The binder covers a mixed surface on its target, a YybH family protein from Phenylobacterium sp.: a glycine-rich loop, the helix that follows it, and parts of the neighbouring strands. It is a nanobody, and it meets this surface with its framework as well as its three CDR loops.

Target: MRSEIEATLAKWVEAYGRQDPAALAALYTPDALFFGGSGGLYRGQDGARAYFSAMPTRVKPSMVFRDVTLMPLGEDAVNVAMIGAAGAEGADPRDIRFSQTHVRTPDGWRIASHHGSVG

Starting binder: QVQLQESGGGLVQPGGSLRLSCAASGRTLSDGAVSWFRQAPGKEREFVAVARFNGDKTFYADSVQGRFTVSRDDAKNTVYLQMNSLKPEDTAVYYCAIPDVESGFFDFGYWGQGTQVTVSS

Backbone model:
């Protein structure tokens, strides 16, 4: 479970660093519920893609997750909380608090619920 | 200083149409993306649409897909939300927002004050 969640988060970090909204969106379930930063509710993979597509282009953007905490909800679901140090070339990192629910699907683990907040 | 102002809201019957405007000053909208959100009374603000002007992609919430269309007028520094086939469920205050490019984050740093849309028979 932990290694599978960490593998999903590694894919998220890699896609974020490439500024690839479609690759990021593919990590979410079709019915995902998504709150990013200061926006409103986004729904599904298309909602996640819309959120990331609205963000400005950055030079060498990065995300480093730390304090990754798992709370299993059974064999097929887990709540995940972590701090993400979001950075870019020429800027100091800024911490983002994440709360996510990951679920097992036939195609692997996917994010069914996402909340990010600055702070 | 960046400012956004929505306009074009009003009262309309179901099946009707409205066109909302999001006019900007202090920044050129064609350099990025403009997002539309709405908030119904007692509900959380939700995503409606985004137009990405330095790419050709526009995305819509499922609830408005096929009924709402985003367009722009670069000469007026204005983005439009054409809302057709309006339903009572579309009743909300509509906001436009853009990210704060200086912060480099997930934030929508600039918001308009909102324009009320009421769909009622």
């Amino acid at each position: 479970m932990r290694s599978e969640i960490e593998a999903t988060l590694a894919k998220w970090v890699e896609a974020y660093g490439r500024q690839d909204p479609a690759a990021l969106a593919a990590l979410y379930t079709p019915d995902a519920l998504f709150f990013g930063g200061s926006g409103g509710l986004y729904r599904g993979q298309d909602g996640a893609r819309a959120y990331f597509s609205a963000m400005p282009t950055r030079v060498k953007p990065s995300m480093v997750f730390r304090d990754v905490t798992l709370m299993p909800l059974g064999e097929d679901a887990v709540n995940v909380a972590m701090i993400g140090a979001a950075g870019a070339e020429g800027a100091d990192p800024r911490d983002i608090r994440f709360s996510q629910t990951h679920v097992r699907t036939p195609d692997g683990w996917r994010i069914a619920s996402h909340h990010g907040s600055v702070g | 200083q960046v400012q956004l102002q929505e306009s074009g809201g009003g009262l309309v019957q179901p099946g009707g149409s409205l066109r909302l405007s999001c006019a900007a000053s202090g920044r050129t909208l064609s350099d990025g993306a403009v997002s539309w959100f709405r908030q119904a009374p007692g509900k959380e603000r939700e995503f409606v649409a985004v137009a990405r002007f330095n790419g050709d992609k526009t995305f819509y919430a499922d609830s408005v897909q096929g009924r709402f269309t985003v367009s722009r007028d670069d000469a007026k520094n204005t983005v439009y939300l054409q809302m057709n086939s309006l339903k009572p469920e579309d009743t909300a205050v509509y906001y436009c927002a853009i990210p704060d490019v200086e912060s480099g984050f997930f934030d929508f740093g600039y918001w308009g004050q909102g324009t009320q849309v009421t769909v009622s028979s």

Numbering runs sequentially along each chain and follows no antibody scheme. All structures and changes in binding here are predictions, not measurements. Each mutant is made from, and compared with, the baseline, meaning the best design so far.

## Mutant 1: F108Y

The binder's Phe108, in CDR3, packs against target Gly39, Ala54 and Met55, while its backbone hydrogen-bonds to Ser38. With F108Y, predicted binding is essentially unchanged. The tyrosine keeps the Ser38 and Gly39 contacts and gains a hydrogen bond to target Tyr42, but leaves Ala54 and Met55. The polar gain may simply offset the lost packing.

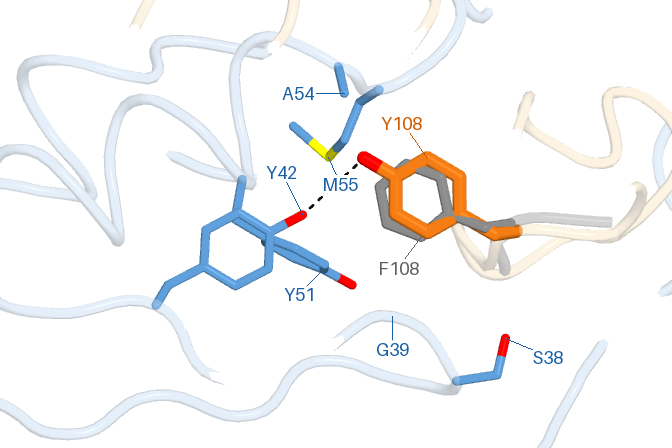
F108Y, with the old side chain in gray, the new one in orange, and target residues including Ser38, Tyr42 and Ala54 in blue. Throughout, dashed lines are the polar contacts of just the one model drawn; the text follows the consensus of the predictions, so the two can differ.

## Mutant 2: F106P

Also in CDR3, Phe106 lies against the target's hydrophobic Tyr16, Tyr51, Met63 and Ile96, with a backbone hydrogen bond to Tyr51. F106P leaves computed binding about level. The pose shifts, and proline retains that bond while packing on target Tyr51, Ala54 and Met55. The binder's Phe37 loses some packing, so gains and losses probably cancel.

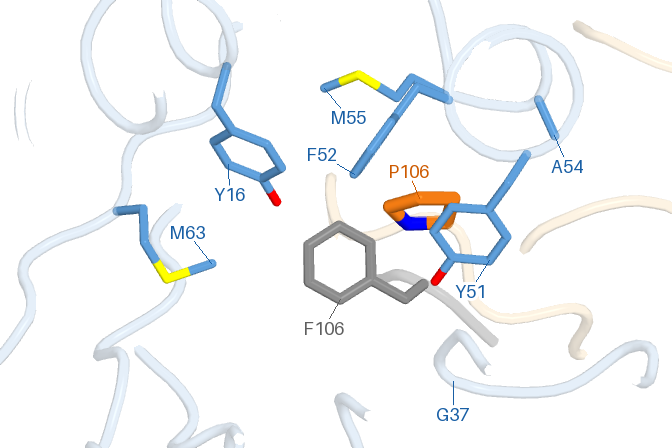
F106P with target Tyr16, Tyr51, Ala54, Met55 and Met63.

## Mutant 3: D107E

Asp107 of CDR3 only grazes target Gly37, Ser38 and Met55. D107E lengthens the side chain and keeps its charge, and predicted binding hardly moves. Glutamate forms a salt bridge with target Arg94, while the binder's Arg45 loses its hydrogen bond to the Ser38 backbone. An exposed salt bridge competes with water and may be worth little.

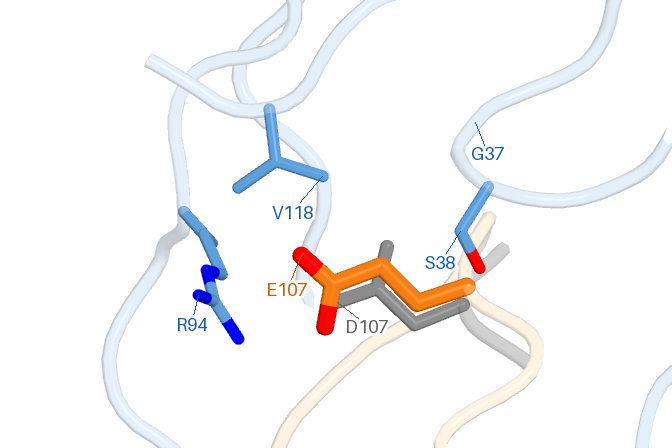
D107E with target Gly37, Ser38 and Arg94.

## Mutant 4: D107Y

D107Y replaces the same lightly engaged aspartate with an aromatic ring. The mutant is predicted to bind about as well as the baseline. Tyrosine packs on target Gly37 and Ser38, but binder Arg45 again loses its Ser38 bond, and binder Phe106 leaves Met63 and Ile96. This looks like another even trade, and the starting design remains the baseline.

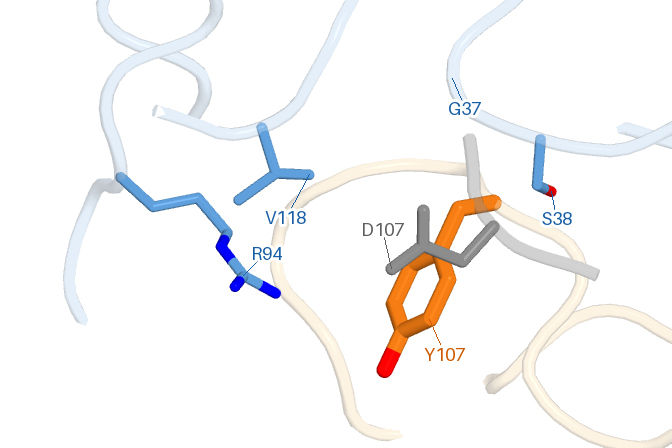
D107Y with target Gly37, Ser38 and Val118.

## Mutant 5: T58A

The binder's Thr58, in CDR2, has no lasting contact with the target. T58A trims it to alanine, and computed binding goes up. Alanine makes no steady contact either, but the adjacent binder residue, Lys57, no longer sits close to target Arg49. Relief of repulsion between these positive charges is a possible, indirect explanation. T58A is carried forward.

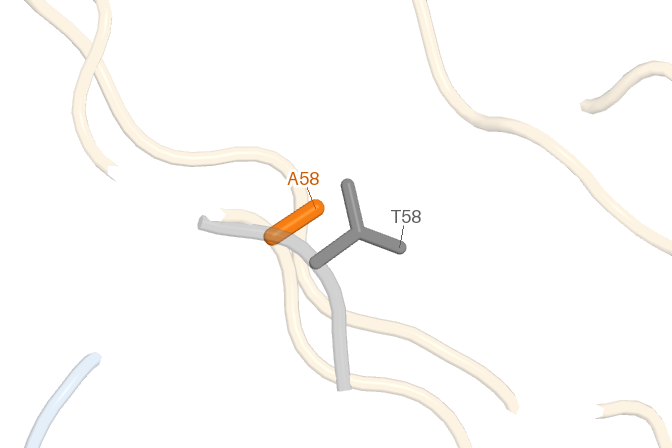
T58A, with no target residue close enough to be drawn.

## Mutant 6: F108Y on the T58A background

Binder Phe108 now packs on target Gly39, Tyr51 and Ala54, still bonding to Ser38 through its backbone. When F108Y is repeated, predicted binding is reduced. Tyrosine keeps the backbone bond and Ala54, loses Gly39 and Tyr51, and forms no bond to Tyr42. Lost packing apparently goes uncompensated this time, showing that one substitution can fare differently on closely related backgrounds.

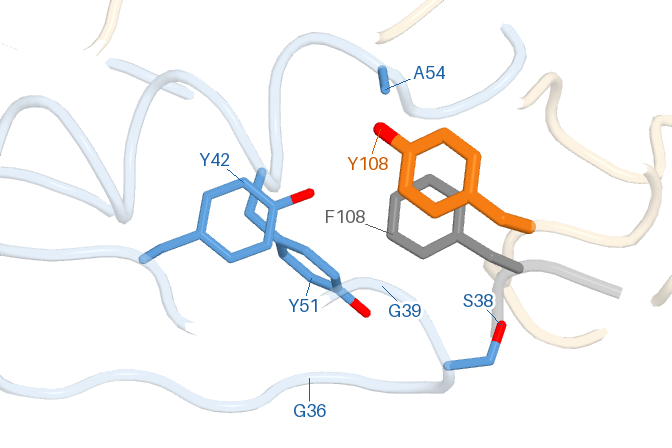
F108Y with target Ser38, Gly39, Tyr42, Tyr51 and Ala54.

## Mutant 7: G104W

Gly104 of CDR3 makes only faint contact with target Tyr16 and Arg94. G104W puts the largest side chain in its place, and the mutant is predicted to bind more weakly. Tryptophan packs on target Ala86 and Arg94, but binder Asp107 loses a hydrogen bond to the Ser38 backbone and binder Phe108 leaves Tyr51. Glycine permits backbone angles that other residues resist, so the substitution may distort the loop.

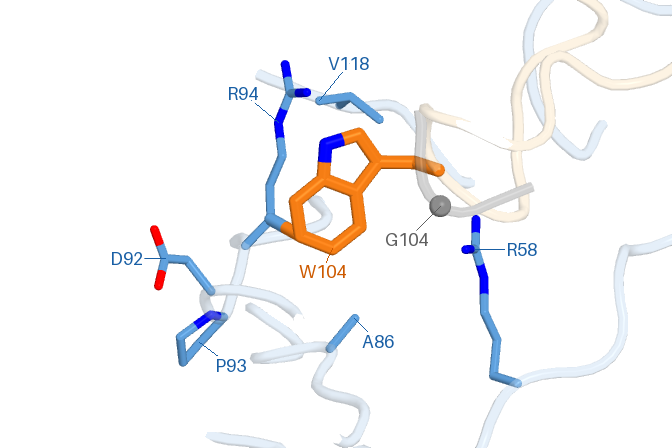
G104W, with the old binder laid onto the new pose, beside target Arg58, Ala86 and Arg94.

## Mutant 8: F106L

In this baseline, binder Phe106 touches target Tyr16, Met63, Ile96 and Phe98 and hydrogen-bonds to Tyr51 through its backbone. With F106L, predicted binding is improved. Leucine keeps the bond and packs on target Tyr51, Ala54 and Met55. New hydrogen bonds join binder Arg45 to the Gly39 backbone, and the backbone of binder Gly104 to Tyr16.

Proline reached the same target residues without benefit, so that packing cannot be the whole explanation. Leucine probably fits there while also letting the rest of the binder settle. F106L joins T58A in the baseline.

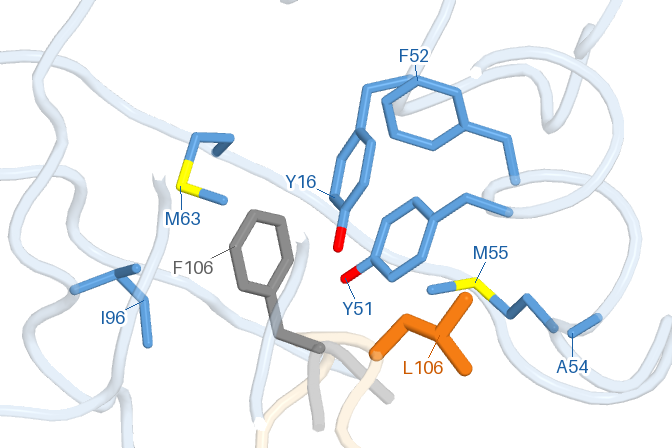
F106L with target Tyr16, Tyr51, Ala54, Met55 and Ile96.

## Mutant 9: R52Y and L106W

Arg52, in the binder's CDR2, packs on target Ser53 and hydrogen-bonds to its backbone, while binder Leu106 rests on Tyr51, Ala54 and Met55. With R52Y and L106W together, computed binding goes down sharply. The complex cannot be modelled with confidence, so no new contacts can be trusted. Losing the arginine's bond or crowding the leucine's site could be responsible, but the two cannot be separated.

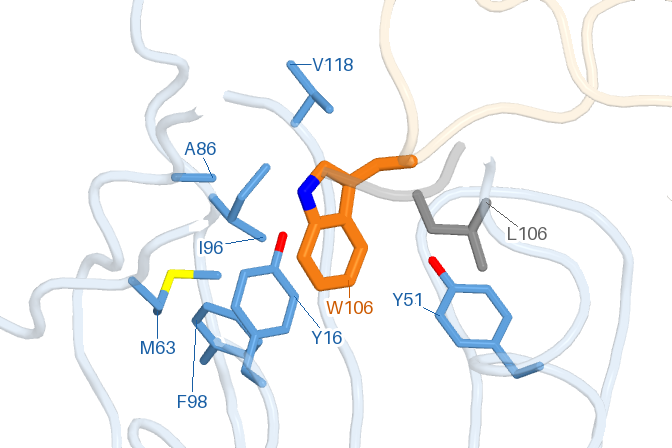
L106W with target Tyr16, Tyr51, Met63, Ile96 and Phe98.

## Mutant 10: D107L

Binder Asp107 now packs on target Gly37 and hydrogen-bonds to both the backbone and side chain of Ser38. D107L is predicted to bind far worse. Leucine touches target Gly37 and Val118, but its side chain cannot hydrogen-bond, and binder Arg45 also loses its bonds to Ser38 and Gly39. The earlier substitutions here were probably tolerated because the aspartate was then scarcely engaged.

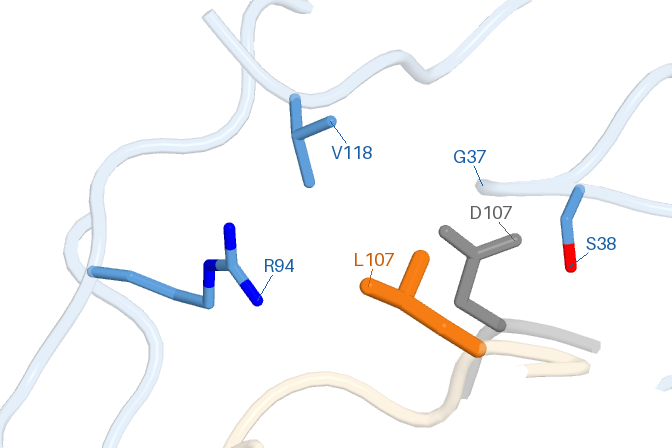
D107L with target Gly37, Ser38 and Val118.

## Mutant 11: F59N and G104F

Phe59 of CDR2 lies across target Arg49, Ala50 and Ser53, and the backbone of binder Gly104 bonds to Tyr16. When F59N and G104F are combined, predicted binding is much weaker. Asparagine keeps only Ala50. The new phenylalanine retains the Tyr16 bond and packs widely, including on target Arg58, Ala86 and Arg94, while binder Val101 loses Pro56 and Val59. Reduced cover of the helix, a disturbed CDR3, or both could account for the drop.

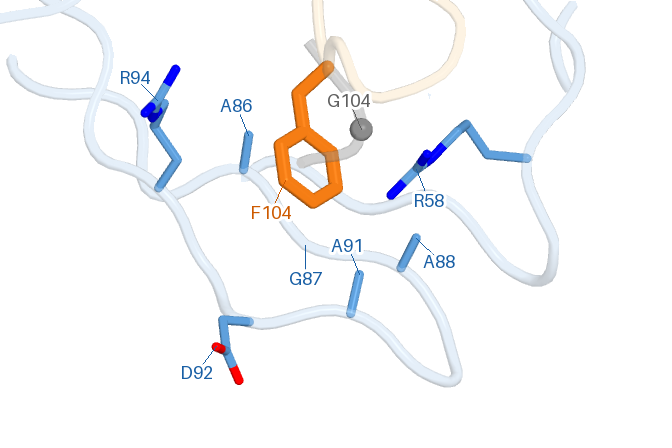
G104F with target Arg58, Ala86, Gly87, Ala88 and Arg94.

## Mutant 12: F108I

F108I removes the binder ring that rests on target Gly39, Tyr51 and Ala54. Computed binding goes down steeply. Isoleucine keeps only the backbone bond to Ser38, and binder Arg45 loses its bonds to Ser38 and Gly39. Hydrophobicity alone seems insufficient: a flat ring can lie against glycine and alanine in a way that a short, branched side chain cannot.

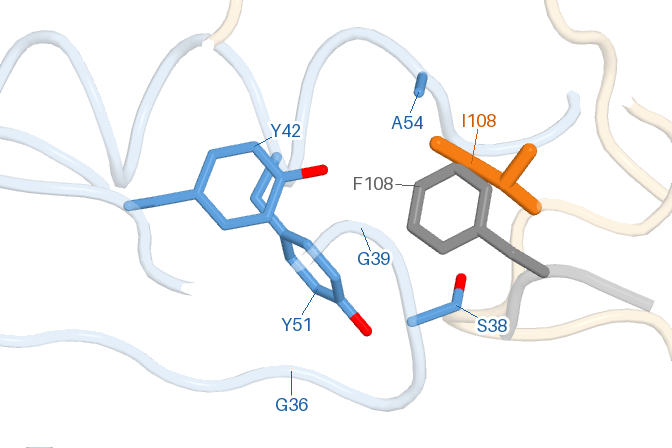
F108I with target Ser38, Gly39, Tyr51 and Ala54.

## Mutant 13: L106P

L106P places proline where the binder's leucine contacts target Tyr51, Ala54 and Met55. Predicted binding is greatly reduced. Proline keeps Tyr51 and touches Tyr16, but misses Ala54 and Met55. Framework hydrogen bonds also disappear, from binder Arg45 to Gly39 and from binder Phe47 to Leu41. Proline earlier matched phenylalanine, but it now competes with leucine, and its rigid ring may prevent the same overall fit.

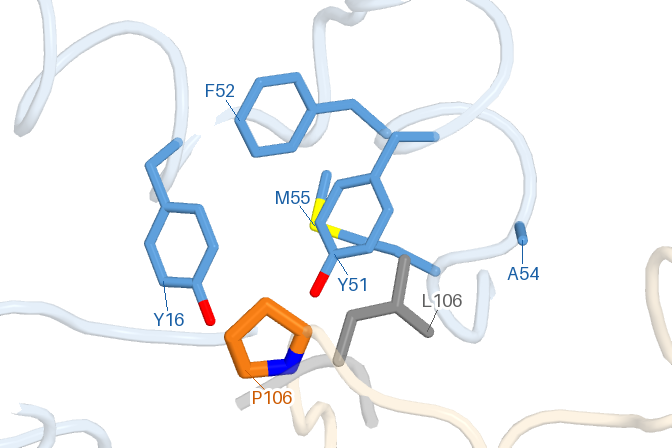
L106P with target Tyr16, Tyr51, Ala54 and Met55.

## Mutant 14: L106Q

L106Q makes the same binder position polar, replacing the leucine that packs on Tyr51, Ala54 and Met55. This mutant is predicted to bind much more weakly. The pose shifts, and glutamine hydrogen-bonds to target Tyr16 and touches Ile96. The backbone bond to Tyr51 survives, but the leucine's packing and binder Arg45's bonds to Ser38 and Gly39 are lost. An amide is probably a poor match for these largely nonpolar surroundings.

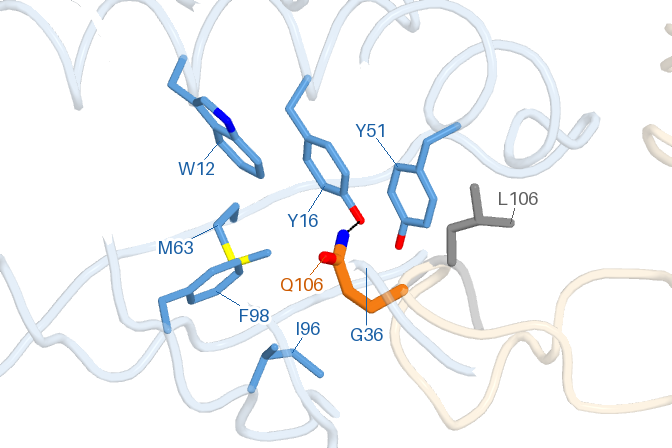
L106Q with target Tyr16, Tyr51, Met63 and Ile96.

## Mutant 15: G104I

G104I adds a branched side chain to the binder glycine whose backbone bonds to target Tyr16. Predicted binding is weaker. Isoleucine packs on target Ala86, Gly87, Ala88 and Arg94, but the Tyr16 bond goes, as does binder Arg45's bond to Ser38. As with tryptophan, the likely cost is a rearranged loop that outweighs the added packing.

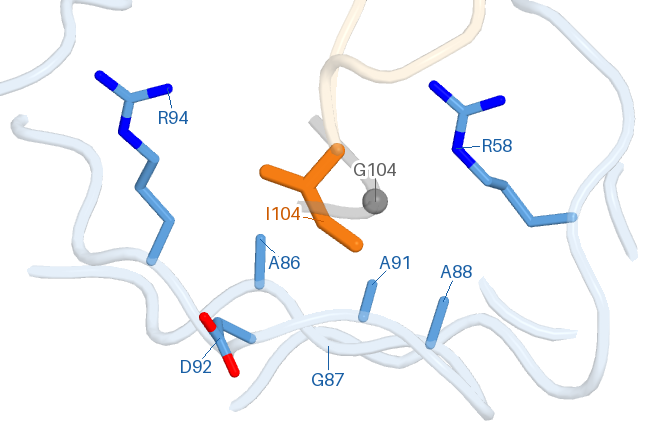
G104I with target Ala86, Gly87, Ala88 and Arg94.

## Mutant 16: D56G and V101T

The binder's Asp56, in CDR2, has no steady target contact, while Val101, in CDR3, packs on target Pro56 and Val59. With D56G and V101T, the design is predicted to bind more tightly. The glycine also stays clear of the target, and threonine packs on target Arg58 in place of the valine's partners. A small polar residue may suit that charged neighbour, or glycine may relax CDR2, but neither substitution is tested alone. Both are carried forward.

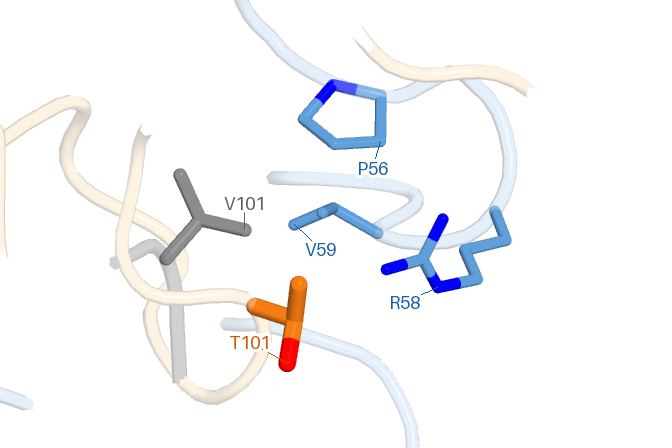
V101T with target Pro56, Arg58 and Val59.

## The final design and its target

The best design overall carries D56G, T58A, V101T and F106L. It has a confidently modelled interface and is predicted to bind far better than the starting nanobody.

Final binder: QVQLQESGGGLVQPGGSLRLSCAASGRTLSDGAVSWFRQAPGKEREFVAVARFNGGKAFYADSVQGRFTVSRDDAKNTVYLQMNSLKPEDTAVYYCAIPDTESGFLDFGYWGQGTQVTVSS

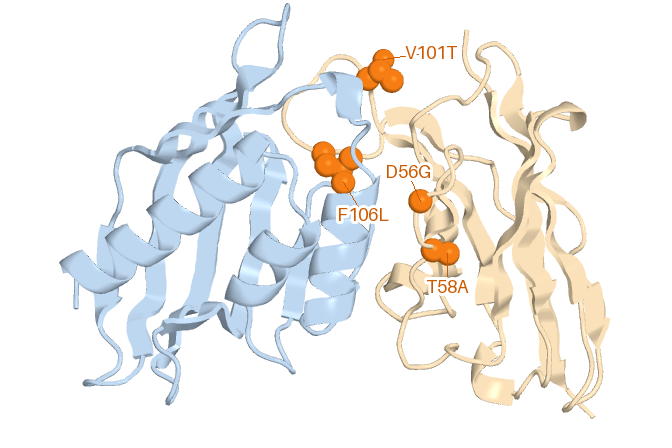
The whole final complex, with the target in pale blue, the binder in pale orange, and side chains that differ from the start as orange spheres.

The predictions favor a binder that holds the target's Gly37 to Leu41 segment with hydrogen bonds and covers the Arg49 to Met55 stretch with nonpolar side chains. CDR3 does much of this work. Position 106 prefers leucine, against target Tyr51, Ala54 and Met55. Position 108 prefers phenylalanine, over Gly39 and Tyr51. Aspartate suits position 107 once it can bond to Ser38, and glycine suits position 104.

Around this core, binder Arg45 and Phe47 bond to the target backbone, Phe37 and Trp111 cover target Gly39, and Phe105 packs on target Ile96 and Val118, though none of these binder residues is varied. Binder Arg52 and Phe59 contact the helix and are changed only in pairs with other substitutions, so their individual importance is uncertain. The predictions also favor alanine at binder position 58, and Gly56 with Thr101 as a pair.

On the same evidence, avoid bulk at binder position 104, proline or glutamine in place of Leu106, leucine at 107, and isoleucine or tyrosine at 108. Be wary of new contacts that displace the hydrogen bonds to target Ser38 and Gly39, since several of the largest predicted losses come with that exchange.